# Edits to a minibinder against a rosid cytochrome P450

Target, a cytochrome P450 from rosids: MVIPLSPMKSNPTFLIRTDLKDMVVGGSDTSSNTIEFAMAEMMRKPEVMKRVQEEVEVVVGKDSIIEEHHIDKLSYLQAVMKETLRLHPTLPLLIPHCPSETTTVGGYTIPKGSRVFMNVWAIHRDPSIWEKPLEFNPTRFLDVKWDFSGNDFNYFPFGSGRRICPGITMAERMVLYLLATLAHSFDWTMPQRERLDVSEKFGIVLKKKIPLVVIPTPRLSNPDLYK

Starting binder: SKYRLPIQLIVVYPNPDDPDAQIIMVQFDDDGNLTKLIVVLANGDQEEIDVDPDDVDQEVTVTEDDDSLVIVDDIKFKGYKFAVITIRKKQ

Predicted complex (target, then binder):
Amino acid sequence: MVIPLSPMKSNPTFLIRTDLKDMVVGGSDTSSNTIEFAMAEMMRKPEVMKRVQEEVEVVVGKDSIIEEHHIDKLSYLQAVMKETLRLHPTLPLLIPHCPSETTTVGGYTIPKGSRVFMNVWAIHRDPSIWEKPLEFNPTRFLDVKWDFSGNDFNYFPFGSGRRICPGITMAERMVLYLLATLAHSFDWTMPQRERLDVSEKFGIVLKKKIPLVVIPTPRLSNPDLYK
Amino acid sequence: SKYRLPIQLIVVYPNPDDPDAQIIMVQFDDDGNLTKLIVVLANGDQEEIDVDPDDVDQEVTVTEDDDSLVIVDDIKFKGYKFAVITIRKKQ
């Protein structure tokens, strides 16, 4: 899926307020929510956005657009996505399990017919696991020591167990592709009197409570890259 | 599977008085307070029930041995019963 360039073909002197959900084409609600949270967090902490833009510029160059083969080289952007999913997991309680027989977990008896949720939203925010857990800090996913700490199942935005669905992998690559495109092609500013808010609306799928409204300014000097 | 680090489970008990009602989501705020239930009714409709913390009845049990700390937070709200089970592995 590709973001249409027709809105990006607009005269670069026009500043257009854009609801990011309207720019995501063919993705699931979960992918667009993750992109919206990631954009909000990067704008909330501008040094993160700057570092993403510098990484993408080194890998892609200013005279080219993002292509799929670039994604594997964008280590910092991958860390940004992992940190976004740590704070804003797509399924905050995953999919519940319903035991067919009474069972025991940690010495506690769970009756048959109970619905059992794993609260990954809370685990990802636990200060006994994460230093400054509410701080958006992608560098925690660049450190091998920290990643080994997460290998004790402290980080599982899509659940525990090692059976990874290929669709989840493709969804992650789509998110990275779109974030890289947004960061490479535009500088982003907030409209006057708008605040960067990362409050969440809970449901089966986690959504940003207040839609992100942003103003794009083209970054790339070659206008043909926007056509 | 074995637990090595904090695990939090939310257990929603079956309700014999309304066996067709299914809770599909419970929500907590940043402080750990229950704030909302999403319930599927017998007719298939979803209902969001906002939780007033003054209506929550809560009992905490802590069990600790050499290997682990288990905290069970038994919660009752408007006939719904939950347990929040936190397991912290000592290593």

All structures and effects on binding described here are computational predictions, not measurements.

## Step 1: p.Gln8Ser/p.Asp30Asn/p.Arg88Ala

These edits rank far worse than the starting design, which remains the running best. No reliable complex is predicted. Originally, binder Gln8 hydrogen-bonds to target Asn119 and rests against Ile123, while binder Arg88 forms a salt bridge with target Asp126 and a hydrogen bond with Ser128. The shorter replacements probably cannot span these gaps, and alanine has no charge. Binder Asp30 lies in a loop without lasting target contact.

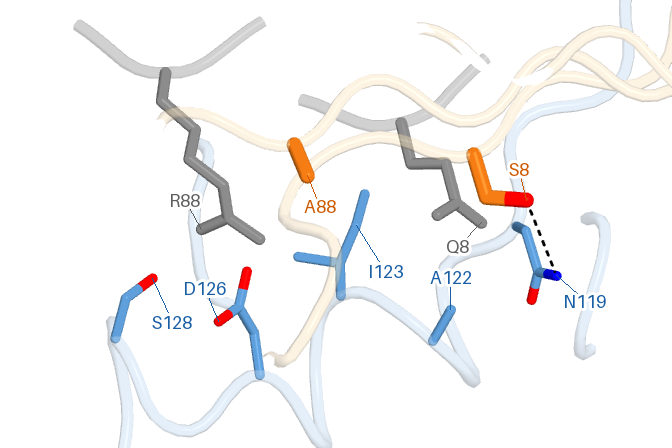
Binder p.Gln8Ser/p.Arg88Ala, with old side chains in gray, new ones in orange, and target residues including Asn119, Ile123 and Asp126 in blue. The close-ups each come from a single predicted structure, whose polar contacts are dashed; some don't hold up in repeat predictions, and the text doesn't count them.

## Step 2: p.Ile10Trp/p.Gln27Ile/p.Phe28Ser

The calculation strongly disfavors this combination and cannot place it confidently. In the running best, binder Ile10 pairs its backbone with target Phe117 and contacts Leu93 and Asn119, so a bulky tryptophan might disrupt the strand pairing. On the binder's second strand, Gln27 touches target Phe202. Binder Phe28 has no stable target partner, but serine there could weaken the fold.

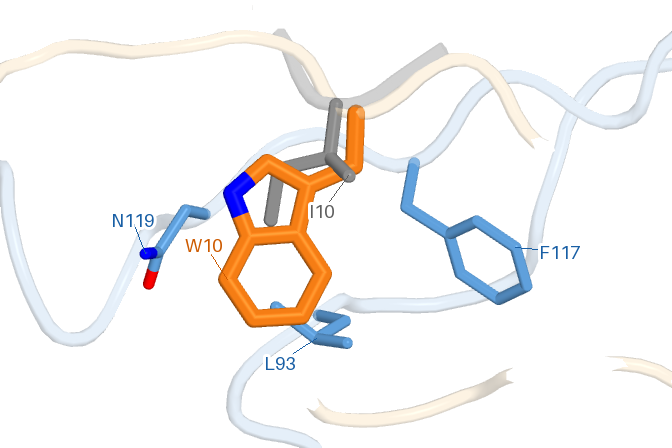
Binder p.Ile10Trp beside target Leu93, Phe117 and Asn119.

## Step 3: p.Gln8Asn/p.Tyr13Phe/p.Met25Phe

This set brings a predicted gain and becomes the running best. Binder Phe25 keeps methionine's contacts with target Leu93 and Phe202, gives up Pro92 and adds Gly203 and Ile204, suggesting that a broad ring suits this nonpolar patch. Binder Asn8 retains the backbone bond to target Asn119 but loses glutamine's additional hydrogen bond. Binder Phe13 trades a hydrogen bond to target Tyr108 for nonpolar contact with it. The gain cannot be assigned to any one edit.

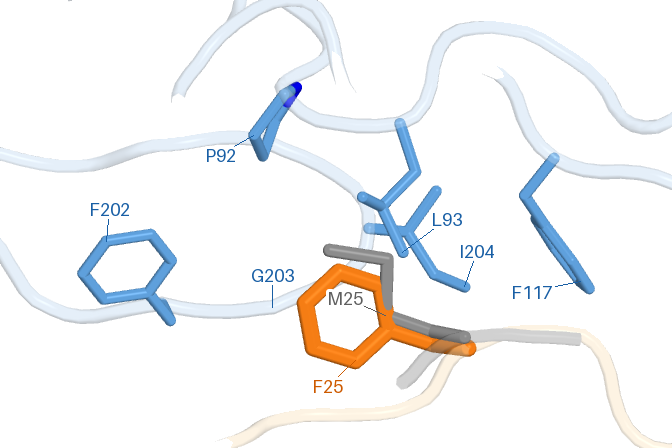
Binder p.Met25Phe with target Pro92, Leu93, Phe202, Gly203 and Ile204.

## Step 4: p.Tyr3Trp/p.Ile24Phe/p.Gln27Ser

The ranking is essentially unchanged, and these edits are not kept. Binder Trp3 grazes target Met118, where tyrosine had no steady contact. Binder Phe24 only brushes target Phe117 and Ile204, whereas isoleucine sat against the latter. Binder Ser27 loses target Phe202, which suggests that glutamine's contact there is dispensable.

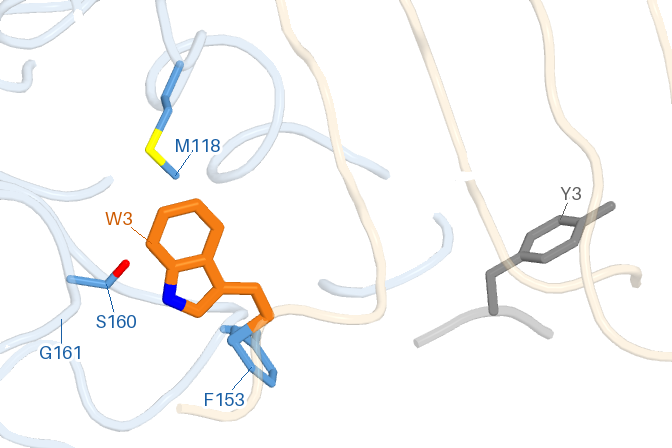
Binder p.Tyr3Trp with target Met118 and Phe153, the old binder superimposed on the new pose.

## Step 5: p.Val11Ile/p.Ala21Asp/p.Ile38His

The result is a predicted loss, so the running best stands. Binder Ile11 keeps target Ile110 and adds Val116, but binder His38 loses isoleucine's light contact with target Gly203 and Ile204. A polar ring may suit that hydrophobic patch poorly. Binder position 21 stays off the interface, while the unedited binder Pro14 loses target Ser114.

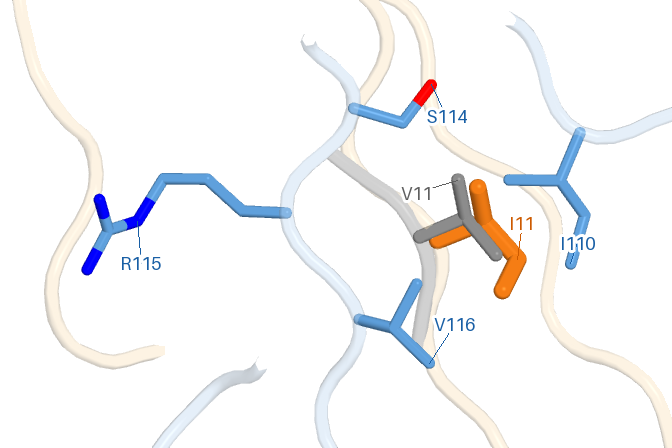
Binder p.Val11Ile near target Ile110, Ser114 and Val116.

## Step 6: p.Lys2Met/p.Val26Leu/p.Ile85Val

This variant ranks far worse and is dropped. Binder Val85 still meets target Tyr108, and binder position 2 makes no lasting contact in either form. Binder Leu26 loses valine's faint touch on target Leu93, and binder Pro14 again parts from target Ser114. These modest changes do not explain so large a loss.

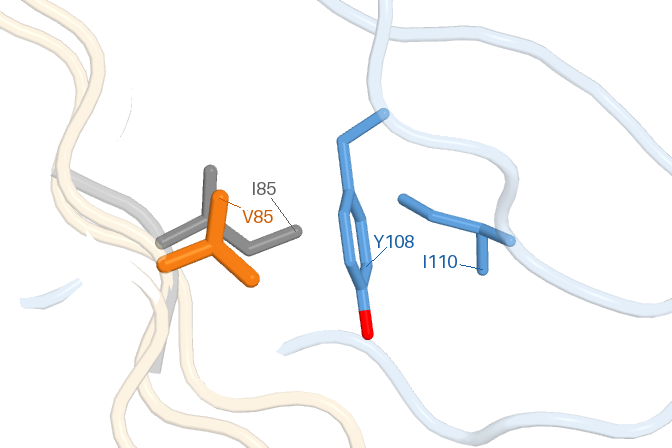
Binder p.Ile85Val beside target Tyr108 and Ile110.

## Step 7: p.Tyr3Glu/p.Phe25Ile/p.Val72Trp

A large predicted loss follows, with no dependable binding arrangement, and the running best is retained. Isoleucine may fail to cover the target surface around Leu93 and Phe202 that binder Phe25 occupies. Tryptophan may crowd target Tyr108, against which the compact binder Val72 fits. Binder Tyr3 has no steady target contact to lose.

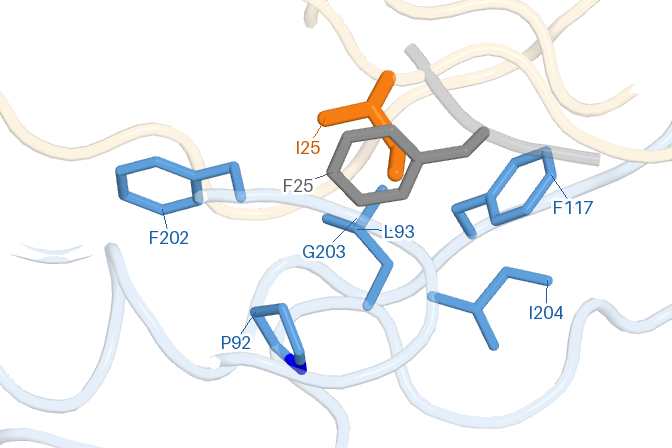
Binder p.Phe25Ile with target Leu93, Phe117, Phe202 and Ile204.

## Step 8: p.Pro6Ile/p.Pro14Ile/p.Val70Met

The calculation favors these edits, and all are carried into the new running best. Binder Met70 settles against target Gly106, which valine scarcely reached. Binder Ile6 loses proline's contact with target Ile129, and binder Ile14 keeps target Gly113 but not Ser114.

Elsewhere, binder Leu5 gains contacts with target Ile123 and Asp126 and a backbone hydrogen bond to Ser128, while binder Ile10 loses its packing against target Phe117. Removing the rigid Pro6 may let the binder's first strand adjust, although that edit is not tested alone.

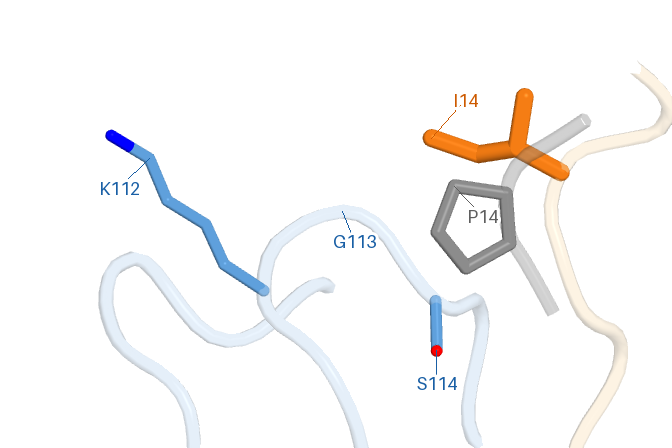
Binder p.Pro14Ile beside target Lys112, Gly113 and Ser114.

## Step 9: p.Leu9Met/p.Ile10Arg/p.Phe25Leu

Against the new running best, this combination ranks far worse and is discarded. Its placement on the target is uncertain. All the replaced side chains meet nonpolar partners: binder Leu9 lies on target Val105, Val116 and Met118, and binder Ile10 and Phe25 share target Leu93. Burying arginine's charge there is plausibly costly, and the other edits may worsen the fit.

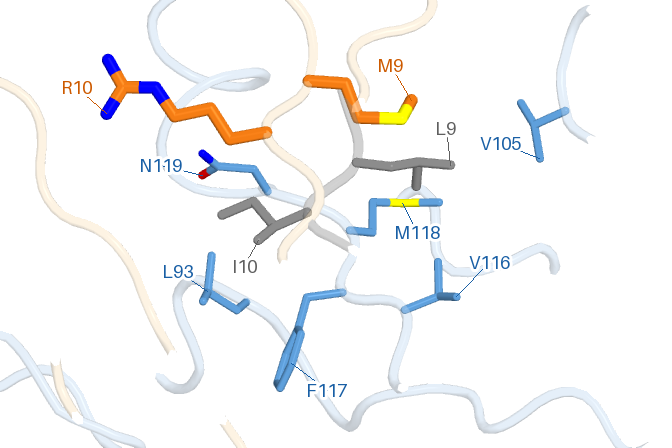
Binder p.Leu9Met/p.Ile10Arg overlaid on the earlier design's pose, with target Leu93, Val105, Val116 and Met118.

## Step 10: p.Ile24Tyr/p.Val72Glu/p.Asp74Trp

These edits are strongly disfavored and not kept, and no convincing complex emerges. In the running best, binder Val72 and Asp74 both touch target Tyr108, the aspartate also through a hydrogen bond. Glutamate would put charge into a nonpolar contact, and tryptophan cannot replace aspartate as an acceptor. Tyrosine may also fit target Ile204 less well than binder Ile24 does.

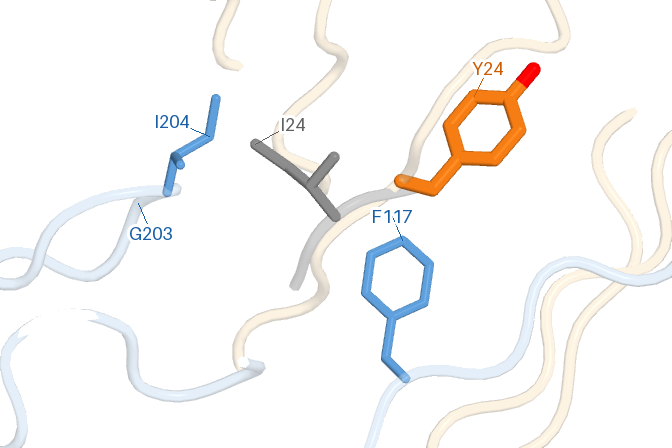
Binder p.Ile24Tyr near target Phe117, Gly203 and Ile204.

## Step 11: p.Arg4Tyr/p.Leu9Asp/p.Phe25Leu

The predicted loss is large, leaving the running best in place, and the variant has no trustworthy docked model. A likely cause is binder Asp9, which would bring a carboxylate to the hydrophobic target residues Val105, Val116 and Met118. However, the variant also lacks the Phe25 ring, along with binder Arg4, which skims target Ser128 and Ile129.

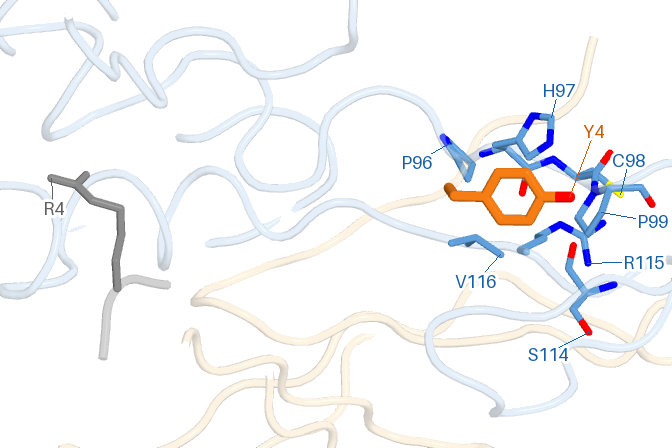
Binder p.Arg4Tyr overlaid on the earlier design's pose, with target Pro96, His97, Cys98 and Arg115.

## Step 12: p.Ile14Pro/p.Asp31Asn/p.Met70Thr

This set ranks about level with the running best and does not replace it. Binder Pro14 regains target Ser114, binder Ile10 again nestles against target Phe117, and binder Thr70 loses target Gly106. Binder position 31 remains without a partner. Either these changes offset each other, or Ile14 and Met70 contribute little over their replacements.

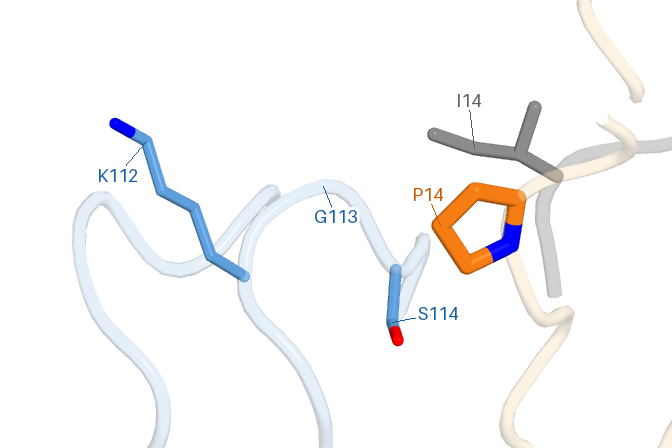
Binder p.Ile14Pro beside target Lys112, Gly113 and Ser114.

## Step 13: p.Val11Asn/p.Phe13Trp/p.Ile85Met

The calculation ranks this variant far worse, with no well-defined complex, and it is set aside. Binder Val11 sits against target Ile110 and Val116, where a polar asparagine would probably lack hydrogen-bond partners. Binder Phe13 and Ile85 both contact target Tyr108, so a larger ring and a longer chain could disturb the fit there.

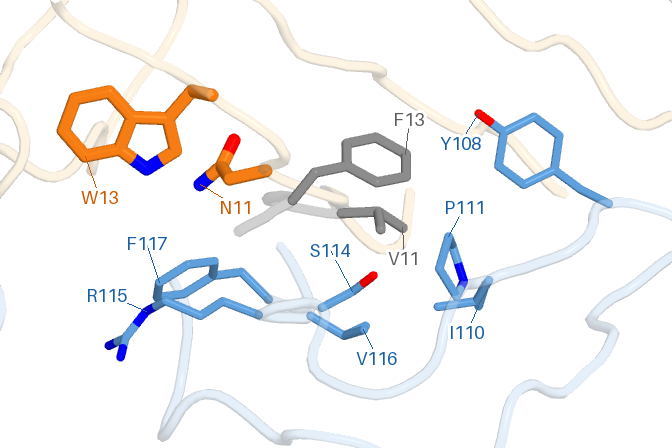
Binder p.Val11Asn/p.Phe13Trp with target Tyr108, Ile110, Pro111 and Val116.

## Step 14: p.Ser1Met/p.Phe13Leu/p.Ala83Gly

These edits give a predicted loss and are not adopted. Binder Leu13 keeps target Pro111 but no longer reaches Tyr108, and binder Gly83 only grazes that tyrosine without alanine's methyl group. Thinner packing around the target ring is a reasonable explanation. Binder Met1 also loses serine's marginal contact with target Ser128.

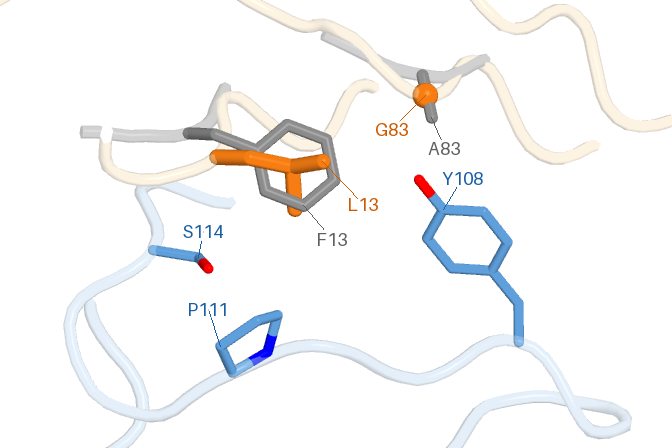
Binder p.Phe13Leu/p.Ala83Gly with target Tyr108, Pro111 and Ser114.

## Step 15: p.Ile14Val/p.Gln22Met/p.Met70Gly

This combination ranks worse, so the running best holds. Binder Val14 has a fainter contact with target Gly113, binder Met22 lies against target Arg115 as glutamine did, and binder Gly70 loses target Gly106. Threonine lost the same contact in step 12 without a net penalty, so glycine's tendency to destabilize strands, or the looser contact at position 14, may matter more.

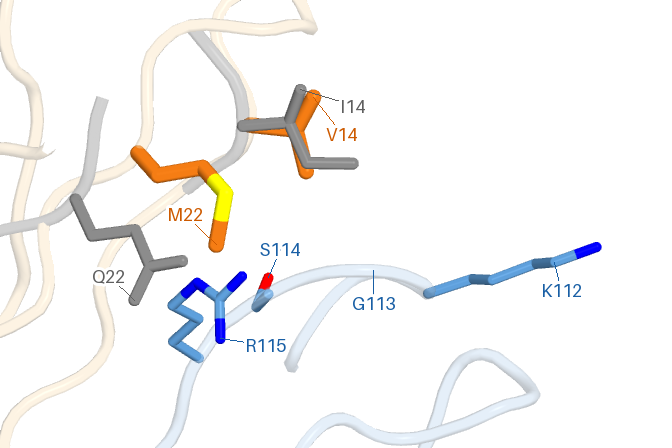
Binder p.Ile14Val/p.Gln22Met near target Gly113, Ser114 and Arg115.

## The final design and what the target favors

The best design overall comes from step 8. It carries p.Pro6Ile/p.Gln8Asn/p.Tyr13Phe/p.Pro14Ile/p.Met25Phe/p.Val70Met, ranks far better than the start and has a confidently predicted interface.

Final binder: SKYRLIINLIVVFINPDDPDAQIIFVQFDDDGNLTKLIVVLANGDQEEIDVDPDDVDQEVTVTEDDDSLMIVDDIKFKGYKFAVITIRKKQ

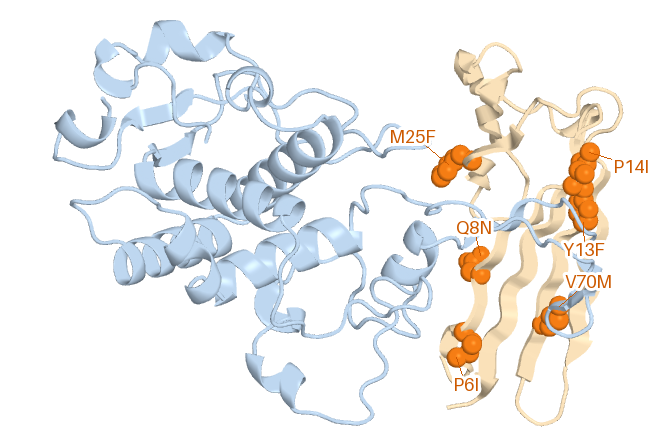
The final complex, with the target in pale blue, the binder in pale orange and side chains that differ from the start as orange spheres.

The predictions favor a binder strand whose backbone at positions 8, 10 and 12 pairs with target Asn119, Phe117 and Arg115. Aliphatic side chains at binder positions 9 to 11 cover the adjoining hydrophobic surface. Target Tyr108 is best surrounded by binder Phe13, the nonpolar Val72, Ala83 and Ile85, and a hydrogen-bond acceptor at position 74.

An aromatic ring at binder position 25, supported by Ile24 and Ile38, suits target Leu93, Phe202 and Ile204. Binder Leu5 and the positively charged Arg88 engage the target loop at Asp126 and Ser128. Binder positions 14, 27 and 70 appear to allow some variation.

Because the edits always come in groups, these preferences are inferences. On that basis, the predictions favor avoiding charged or polar side chains at binder positions 9 to 11, tryptophan at position 10 or around target Tyr108, smaller side chains around that tyrosine, and removal of binder Phe25 or Arg88.